# Designing a nanobody against an Enterococcus DUF3324 protein

The target was a DUF3324 domain-containing protein from Enterococcus.

Target sequence: MKAILIRNSEKESSPNLKLKKAYADQSDGRNVIKANLQNPNASYMFGLTTSVEIYKKETKEPYLSIKKEKIDVAPNTNFDLLVPLEGKKLAPGHYQAVVKGAWKEKRWNLHTDFEITDDASGPIE

Starting nanobody, numbered sequentially rather than by an antibody scheme: QLQLVESGGGLVQAGGSMRLSCAASRNIDFDEVGWHRQAPGKQRELVAKILFSVTDYADSVKGRFTISRDNTKNTVYLQMNSLKVEDTAVYYCAAETSPTYELYWGQGTQVTVSS

This is the structural model for those sequences.
């Protein structure tokens, strides 16, 4: 197949949103789960509404959830959404993070798997 | 499991208004919910969708239809104004759930717009 030069000027690419990873961490002496999101585009995204839902992977049992409204996302950046444990223990196991986003007519429904181990020292992919 | 039950359909004159309701059997705060419609002999088409408080509409209904939600009642609404004969269809509520990404449908409610 021959390569075709499709666009050299057009379109404005729509803002993307990517879910890079999720992991357990400690912040200010408290256990949290972080979902790392990236805006890889050169444009701002103002007023993003997003949610993070954490499920146990094998059982699909809901574990934690949070919603964040009206987030402003800078160009070419990444950021963490923090999911508080709300008094729950940081149980070892396999988990899935589901991140949904809404901005204007754009929608994202992203997911990634991660593992929590007994080691309290670092994030797990 | 998610069950969705539509209500509010019926017969209405062109230019009139009607409000559809979609009652969910559980909390749907984090689920995207949409209204779809299927006219006789046509493919089912998305009419409006809502995730959180963020809405989007098909071009054919913009300015005439409004989707909204009341999370305390696990219910999503479609307010239809300035109805046209072309809006005649069975209207279905659908929700996309996590973590399995399953799409759940209601049974549908008939809307008939007469001239």

All structures and binding effects described here, however plausible, were predicted rather than measured.

## CDR2 and CDR3 against the target's strands

The first design changed the binder's valine 54 to isoleucine, serine 98 to leucine and tyrosine 101 to aspartate. On the target, Val54 had touched Ala102 and Arg107, Ser98 had touched Tyr55 and hydrogen-bonded to Lys100, and Tyr101 had rested against Asn109 and His111. The variant was predicted to bind worse, leaving the starting nanobody as the incumbent, or best design so far. Ile54 kept valine's contacts and Asp101 traded packing for hydrogen bonds. Leu98 touched more surface but lost the bond to the target's Lys100, one possible cause.

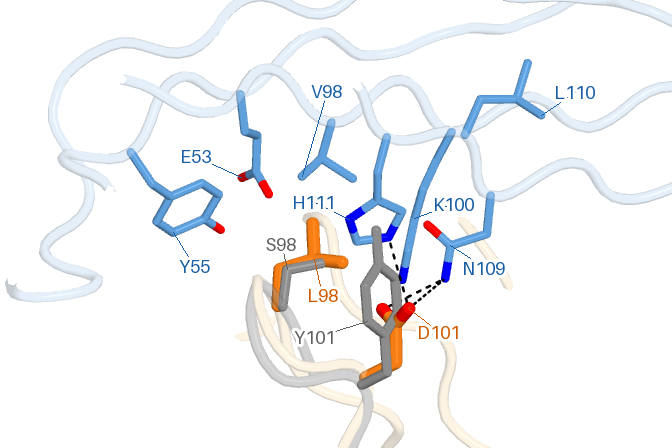
Serine 98 to leucine and tyrosine 101 to aspartate, with old side chains gray, new ones orange, and target residues including Tyr55, Lys100 and His111 blue. These views use one predicted model apiece and draw its polar contacts as dashes; a bond that most other predictions lack is treated as absent in the text.

The second design changed threonine 97 to valine, at a CDR3 position without steady target contact. Affinity was expected to stay put, and the mutation was set aside. Valine likewise stayed clear of the target, which probably explained the indifference.

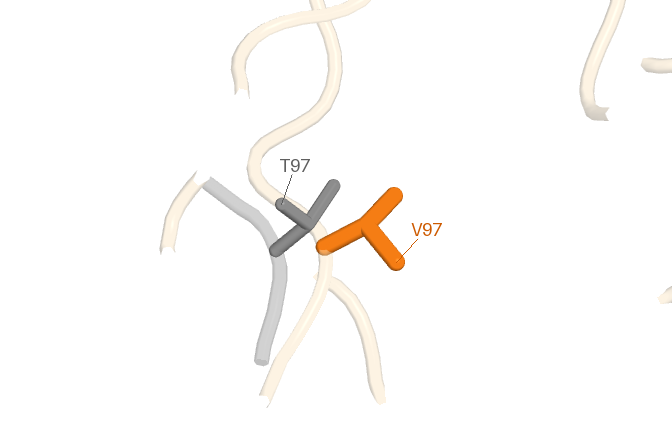
Threonine 97 to valine, with no target residue near enough to draw.

## CDR1 and the neighboring loops

Next came phenylalanine 30 to leucine, replacing a CDR1 ring that lay across the target's Ser51, Glu53, Ser65, Ile66 and Lys67. This binder was predicted to outbind the incumbent and took its place. Leu30 gave up the target's Ser65 and Ile66 but kept the other three and a backbone hydrogen bond to Lys100. Meanwhile, the binder's Phe52 gained contact with the target's Lys100 and Gly101, suggesting that the smaller hydrophobic side chain let CDR2 settle closer.

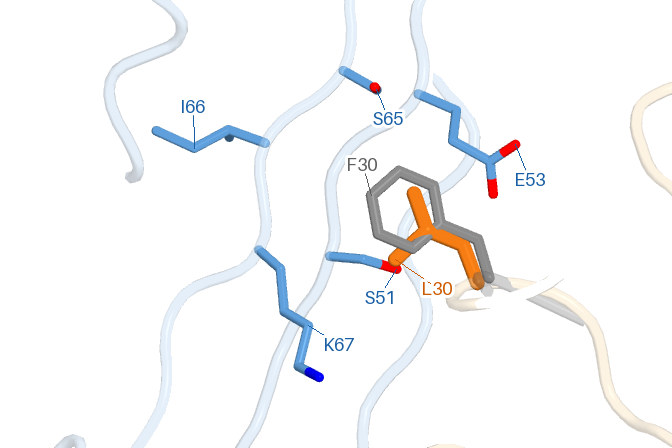
Phenylalanine 30 to leucine, beside the target's Ser51, Glu53, Ser65, Ile66 and Lys67.

The fourth design combined leucine 51 to phenylalanine, phenylalanine 52 to leucine and tyrosine 101 to phenylalanine. Leu51 had touched the target's Arg107, and Phe52 had covered its Thr49 through Ser51, Lys67, and Lys100 through Ala102. Tyr101 had touched the target's Asn109 and hydrogen-bonded to His111. Computed binding was far worse. No reliable pose emerged, so disruption of the broad Phe52 contact was only a guess at the cause.

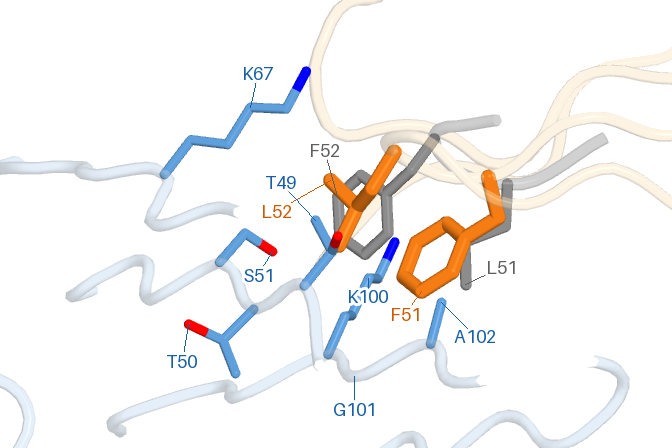
Phenylalanine 52 to leucine and leucine 51 to phenylalanine, near the target's Thr49, Lys67, Lys100 and Ala102.

The fifth design changed serine 98 to valine. Serine had lain against the target's Tyr55 and Val98 and hydrogen-bonded to Lys100. With this mutation, affinity was expected to fall sharply. Valine kept the packing but, lacking a hydroxyl, lost that bond, and the binder's Thr100 left the target's Lys60. The site apparently needed a small polar side chain.

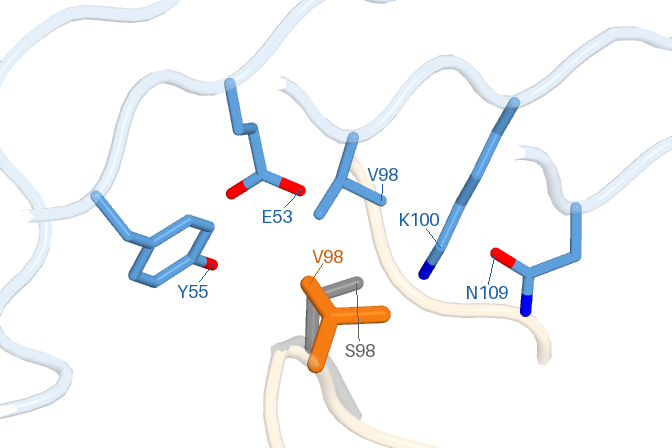
Serine 98 to valine, with the old binder overlaid on the new pose, near the target's Tyr55, Val98 and Lys100.

The sixth design changed isoleucine 50 to glutamate, leucine 51 to tryptophan and tyrosine 101 to serine. Ile50 had grazed the target's Arg107, Leu51 had leaned on it, and Tyr101 had engaged the target's Asn109 and His111. In the prediction, this binder fell far short of the incumbent. It could not be placed with confidence, so no contacts explained the loss.

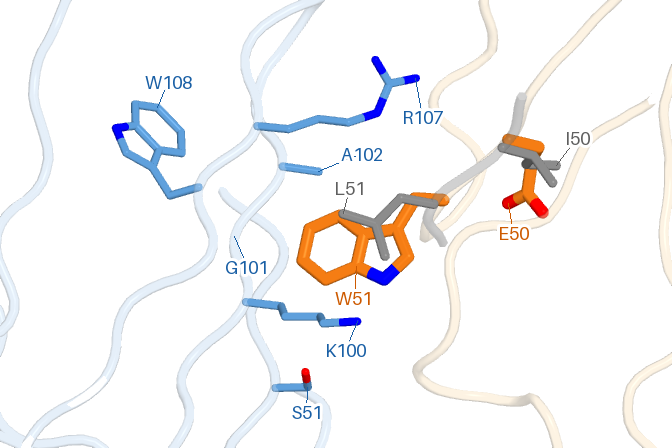
Leucine 51 to tryptophan and isoleucine 50 to glutamate, near the target's Lys100, Ala102 and Arg107.

## Position 30 and the patch around the target's Glu53

The seventh design combined leucine 30 to isoleucine, threonine 100 to alanine and tyrosine 101 to phenylalanine. On the target, Leu30 had touched Ser51, Glu53 and Lys67, Thr100 had touched Lys60, and Tyr101 had met Asn109 and His111. The variant was modelled as binding far worse. Ile30 retained leucine's contacts, but neither Ala100 nor Phe101 held the target steadily, and Ser98 switched its hydrogen bond from the target's Lys100 to Glu53. A loosened CDR3 seemed likely, although no single mutation could be blamed.

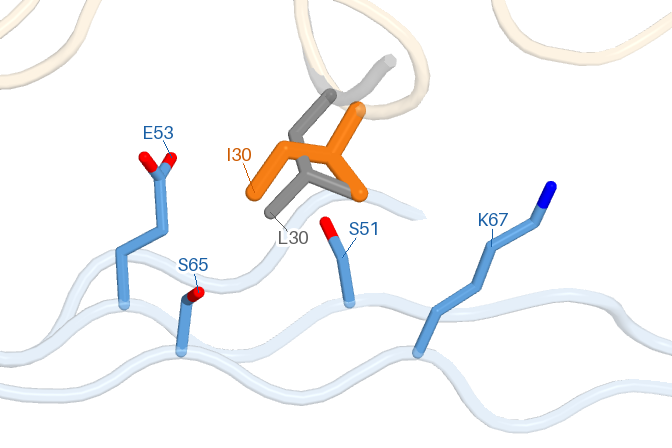
Leucine 30 to isoleucine, beside the target's Ser51, Glu53, Ser65 and Lys67.

The eighth design changed leucine 30 to tryptophan, over the same three target residues. Predicted affinity dropped steeply. Like the original phenylalanine, Trp30 reached the target's Ser65 and Ile66, while Phe52 lost the target's Lys100, Gly101 and Ala102. A large ring here appeared to gain contact at the expense of CDR2.

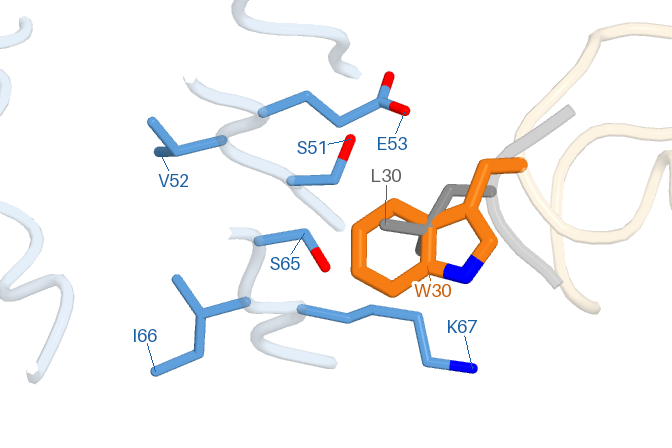
Leucine 30 to tryptophan, beside the target's Ser51, Glu53, Ser65, Ile66 and Lys67.

The ninth design changed leucine 30 to asparagine, putting a polar side chain of similar size on that patch. The binder was computed to underperform the incumbent by a wide margin. Asn30 hydrogen-bonded to the target's Glu53 and Ser65 but no longer touched Lys67. Polar groups must shed water to enter an interface, and the new bonds probably repaid neither that cost nor the lost packing.

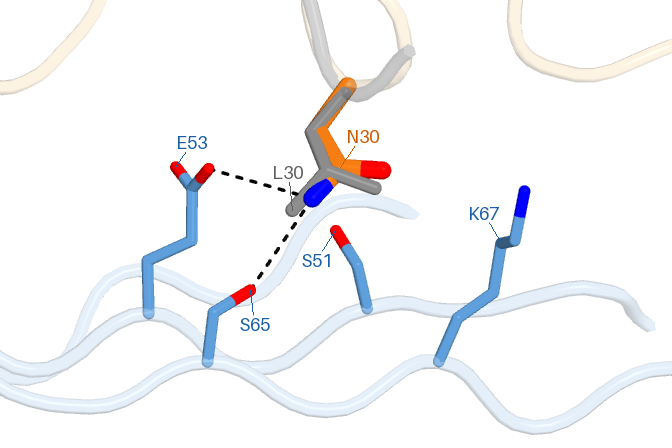
Leucine 30 to asparagine, beside the target's Ser51, Glu53, Ser65 and Lys67.

## CDR3 from the target's Tyr55 to His111

The tenth design changed serine 98 to alanine, proline 99 to aspartate and tyrosine 101 to threonine. On the target, these residues had respectively engaged Tyr55, Val98 and Lys100; Tyr55 and Lys60; and Asn109 and His111. The variant was predicted to bind far worse. Without a trustworthy pose, the loss of serine's hydroxyl, proline's rigidity or tyrosine's ring remained only possible explanations.

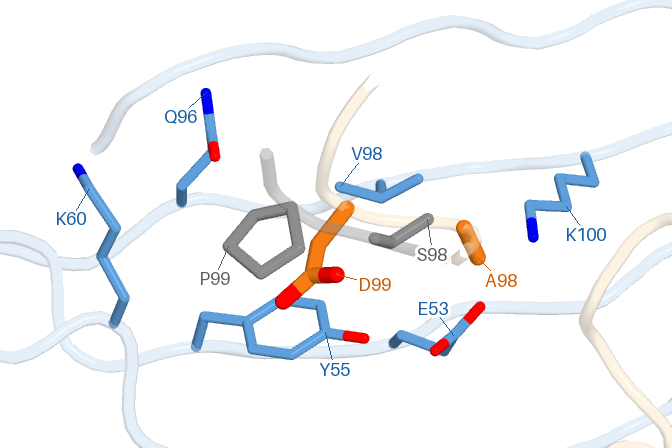
Serine 98 to alanine and proline 99 to aspartate, overlaid on the earlier pose, near the target's Tyr55, Lys60 and Lys100.

The eleventh design combined aspartate 29 to glutamate, threonine 97 to valine and tyrosine 101 to histidine. Only Tyr101 had made steady contact, with the target's Asn109 and His111. Affinity was expected to remain about level, and the incumbent stayed. Glu29 formed a salt bridge with the target's Lys67, while His101 hydrogen-bonded to the target's Asn109 but missed His111. Gains and losses may have cancelled.

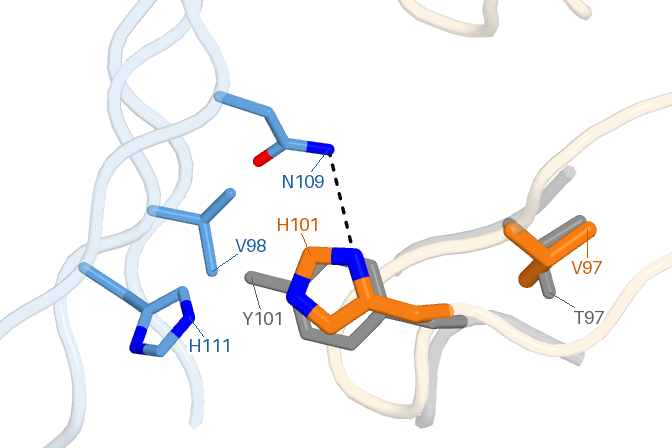
Tyrosine 101 to histidine and threonine 97 to valine, with the target's Val98, Asn109 and His111.

The twelfth design changed only tyrosine 101 to leucine, opposite the same target pair. This binder was predicted to underperform the incumbent. Leu101 merely brushed the target's Asn109 and made no bond to His111, suggesting that tyrosine's reach and hydroxyl mattered more than hydrophobicity alone.

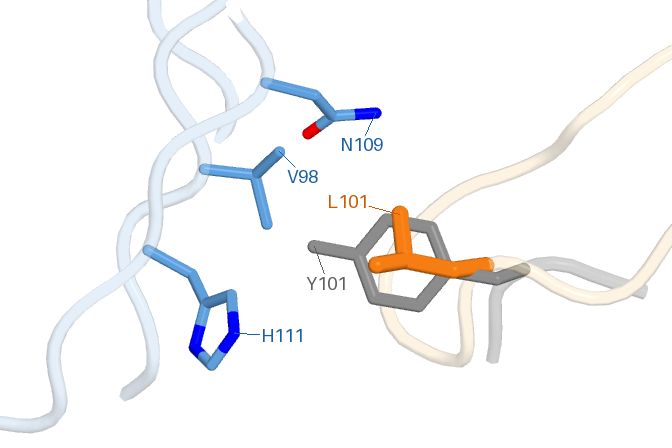
Tyrosine 101 to leucine, near the target's Val98, Asn109 and His111.

## CDR2 beside the target's Ala102 and Arg107

The thirteenth design combined aspartate 29 to glutamate, serine 53 to aspartate and valine 54 to methionine. The first two residues had lacked steady contacts, whereas Val54 had touched the target's Ala102 and Glu105 and made a backbone hydrogen bond to Arg107. The variant was modelled as binding better, and all three mutations joined Leu30 in the incumbent. The longer Glu29 formed a salt bridge with the target's Lys67, and Met54 lay against the target's Ala102, Glu105 and Arg107. The binder's Asp56 also gained a salt bridge to that arginine. Together these perhaps outweighed placing Asp53 near the target's similarly charged Glu69.

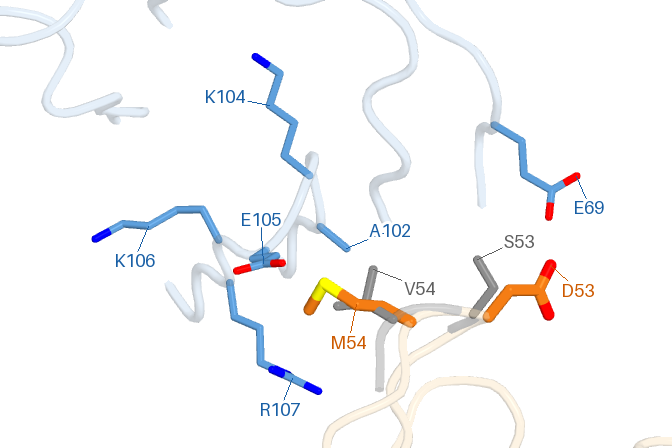
Valine 54 to methionine and serine 53 to aspartate, near the target's Glu69, Ala102, Glu105 and Arg107.

The fourteenth design changed threonine 55 to proline, where threonine had only skimmed the target's Arg107. Affinity was expected to increase, and this design became the incumbent. Pro55 made a backbone hydrogen bond to that arginine, which lost a salt bridge with the binder's Glu32 but no longer sat close to the binder's positive Lys49. Proline restricts the backbone and may have held its carbonyl ready to accept the bond.

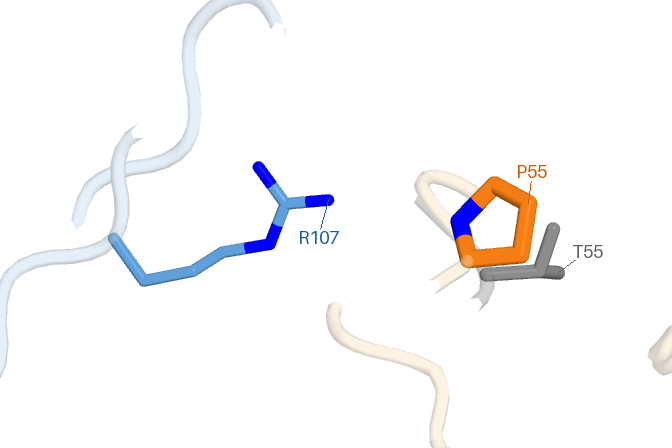
Threonine 55 to proline, beside the target's Arg107.

The fifteenth design returned methionine 54 to valine. In the incumbent, methionine had touched only the target's Ala102. The binder was computed to underperform the incumbent. Val54 touched the target's Ala102 and Arg107 and made a backbone bond to the latter, but the pose shifted. Methionine may have supported a better overall seating.

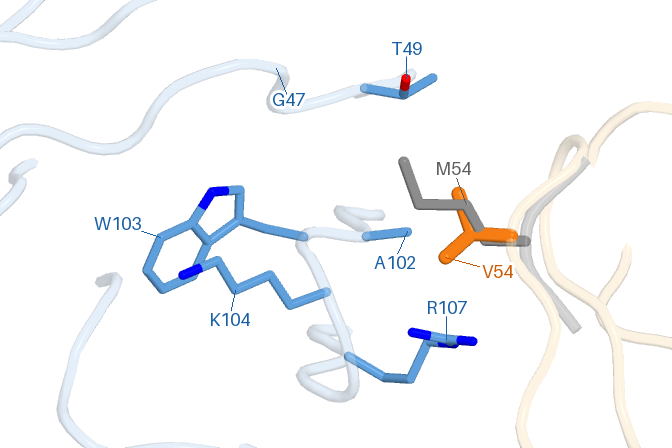
Methionine 54 to valine, near the target's Thr49, Ala102 and Arg107.

The sixteenth design changed methionine 54 to glutamate, again over the target's Ala102. The variant was predicted to bind worse. Glu54 kept that contact and added a backbone bond to the target's Arg107, but the binder's Asp56 lost its salt bridge and lay near the target's Glu105. Extra negative charge probably suited this acidic neighborhood poorly.

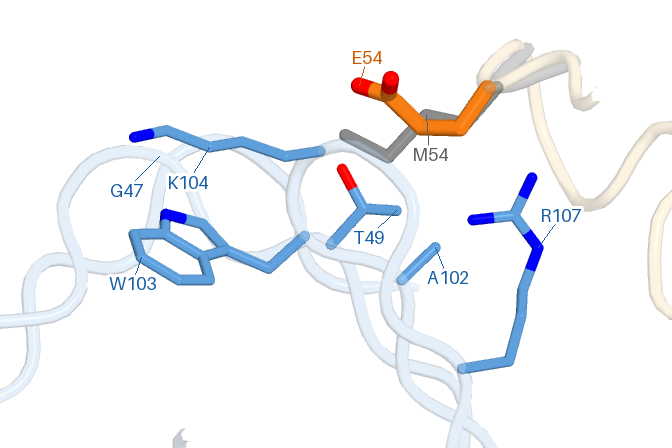
Methionine 54 to glutamate, near the target's Ala102, Lys104 and Arg107.

## The whole interface

The best design was the fourteenth, carrying Glu29, Leu30, Asp53, Met54 and Pro55. It was predicted to bind far better than the starting nanobody, with a confidently modelled interface.

Final sequence: QLQLVESGGGLVQAGGSMRLSCAASRNIELDEVGWHRQAPGKQRELVAKILFDMPDYADSVKGRFTISRDNTKNTVYLQMNSLKVEDTAVYYCAAETSPTYELYWGQGTQVTVSS

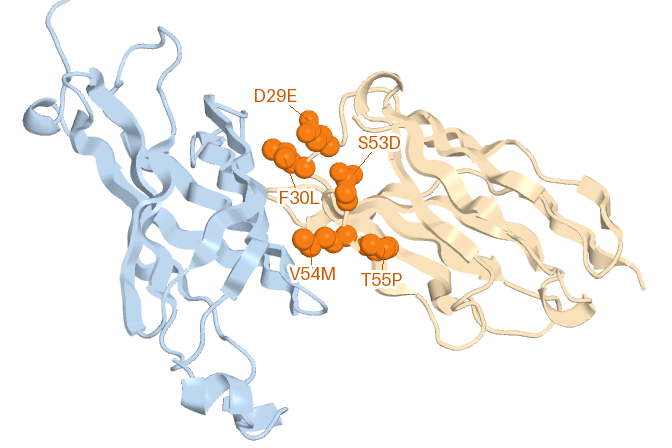
The final complex, with the target pale blue, the binder pale orange and side chains that differ from the start as orange spheres.

In CDR1, the predictions favored a medium-sized hydrophobic residue, leucine, at position 30, against the target's Ser51, Glu53 and Lys67. In CDR2, they favored methionine at 54 over the target's Ala102 and proline at 55 beside its Arg107. Aromatic Phe52 supplied the broadest contact, while Leu51 and Asp56 engaged that arginine, although none of these three was tested alone. Nor were Glu29, which paired with the target's Lys67, and Asp53. In CDR3, the favored designs kept small, polar Ser98 bonded to the target's Lys100, Pro99 and Thr100 against its Lys60, and Tyr101 reaching its Asn109 and His111.

The predictions argued against large rings or asparagine at binder position 30, valine or glutamate in place of Met54, and nonpolar replacements at 98 and 101. Extra contacts at a mutated position often failed to help when established ones were lost elsewhere.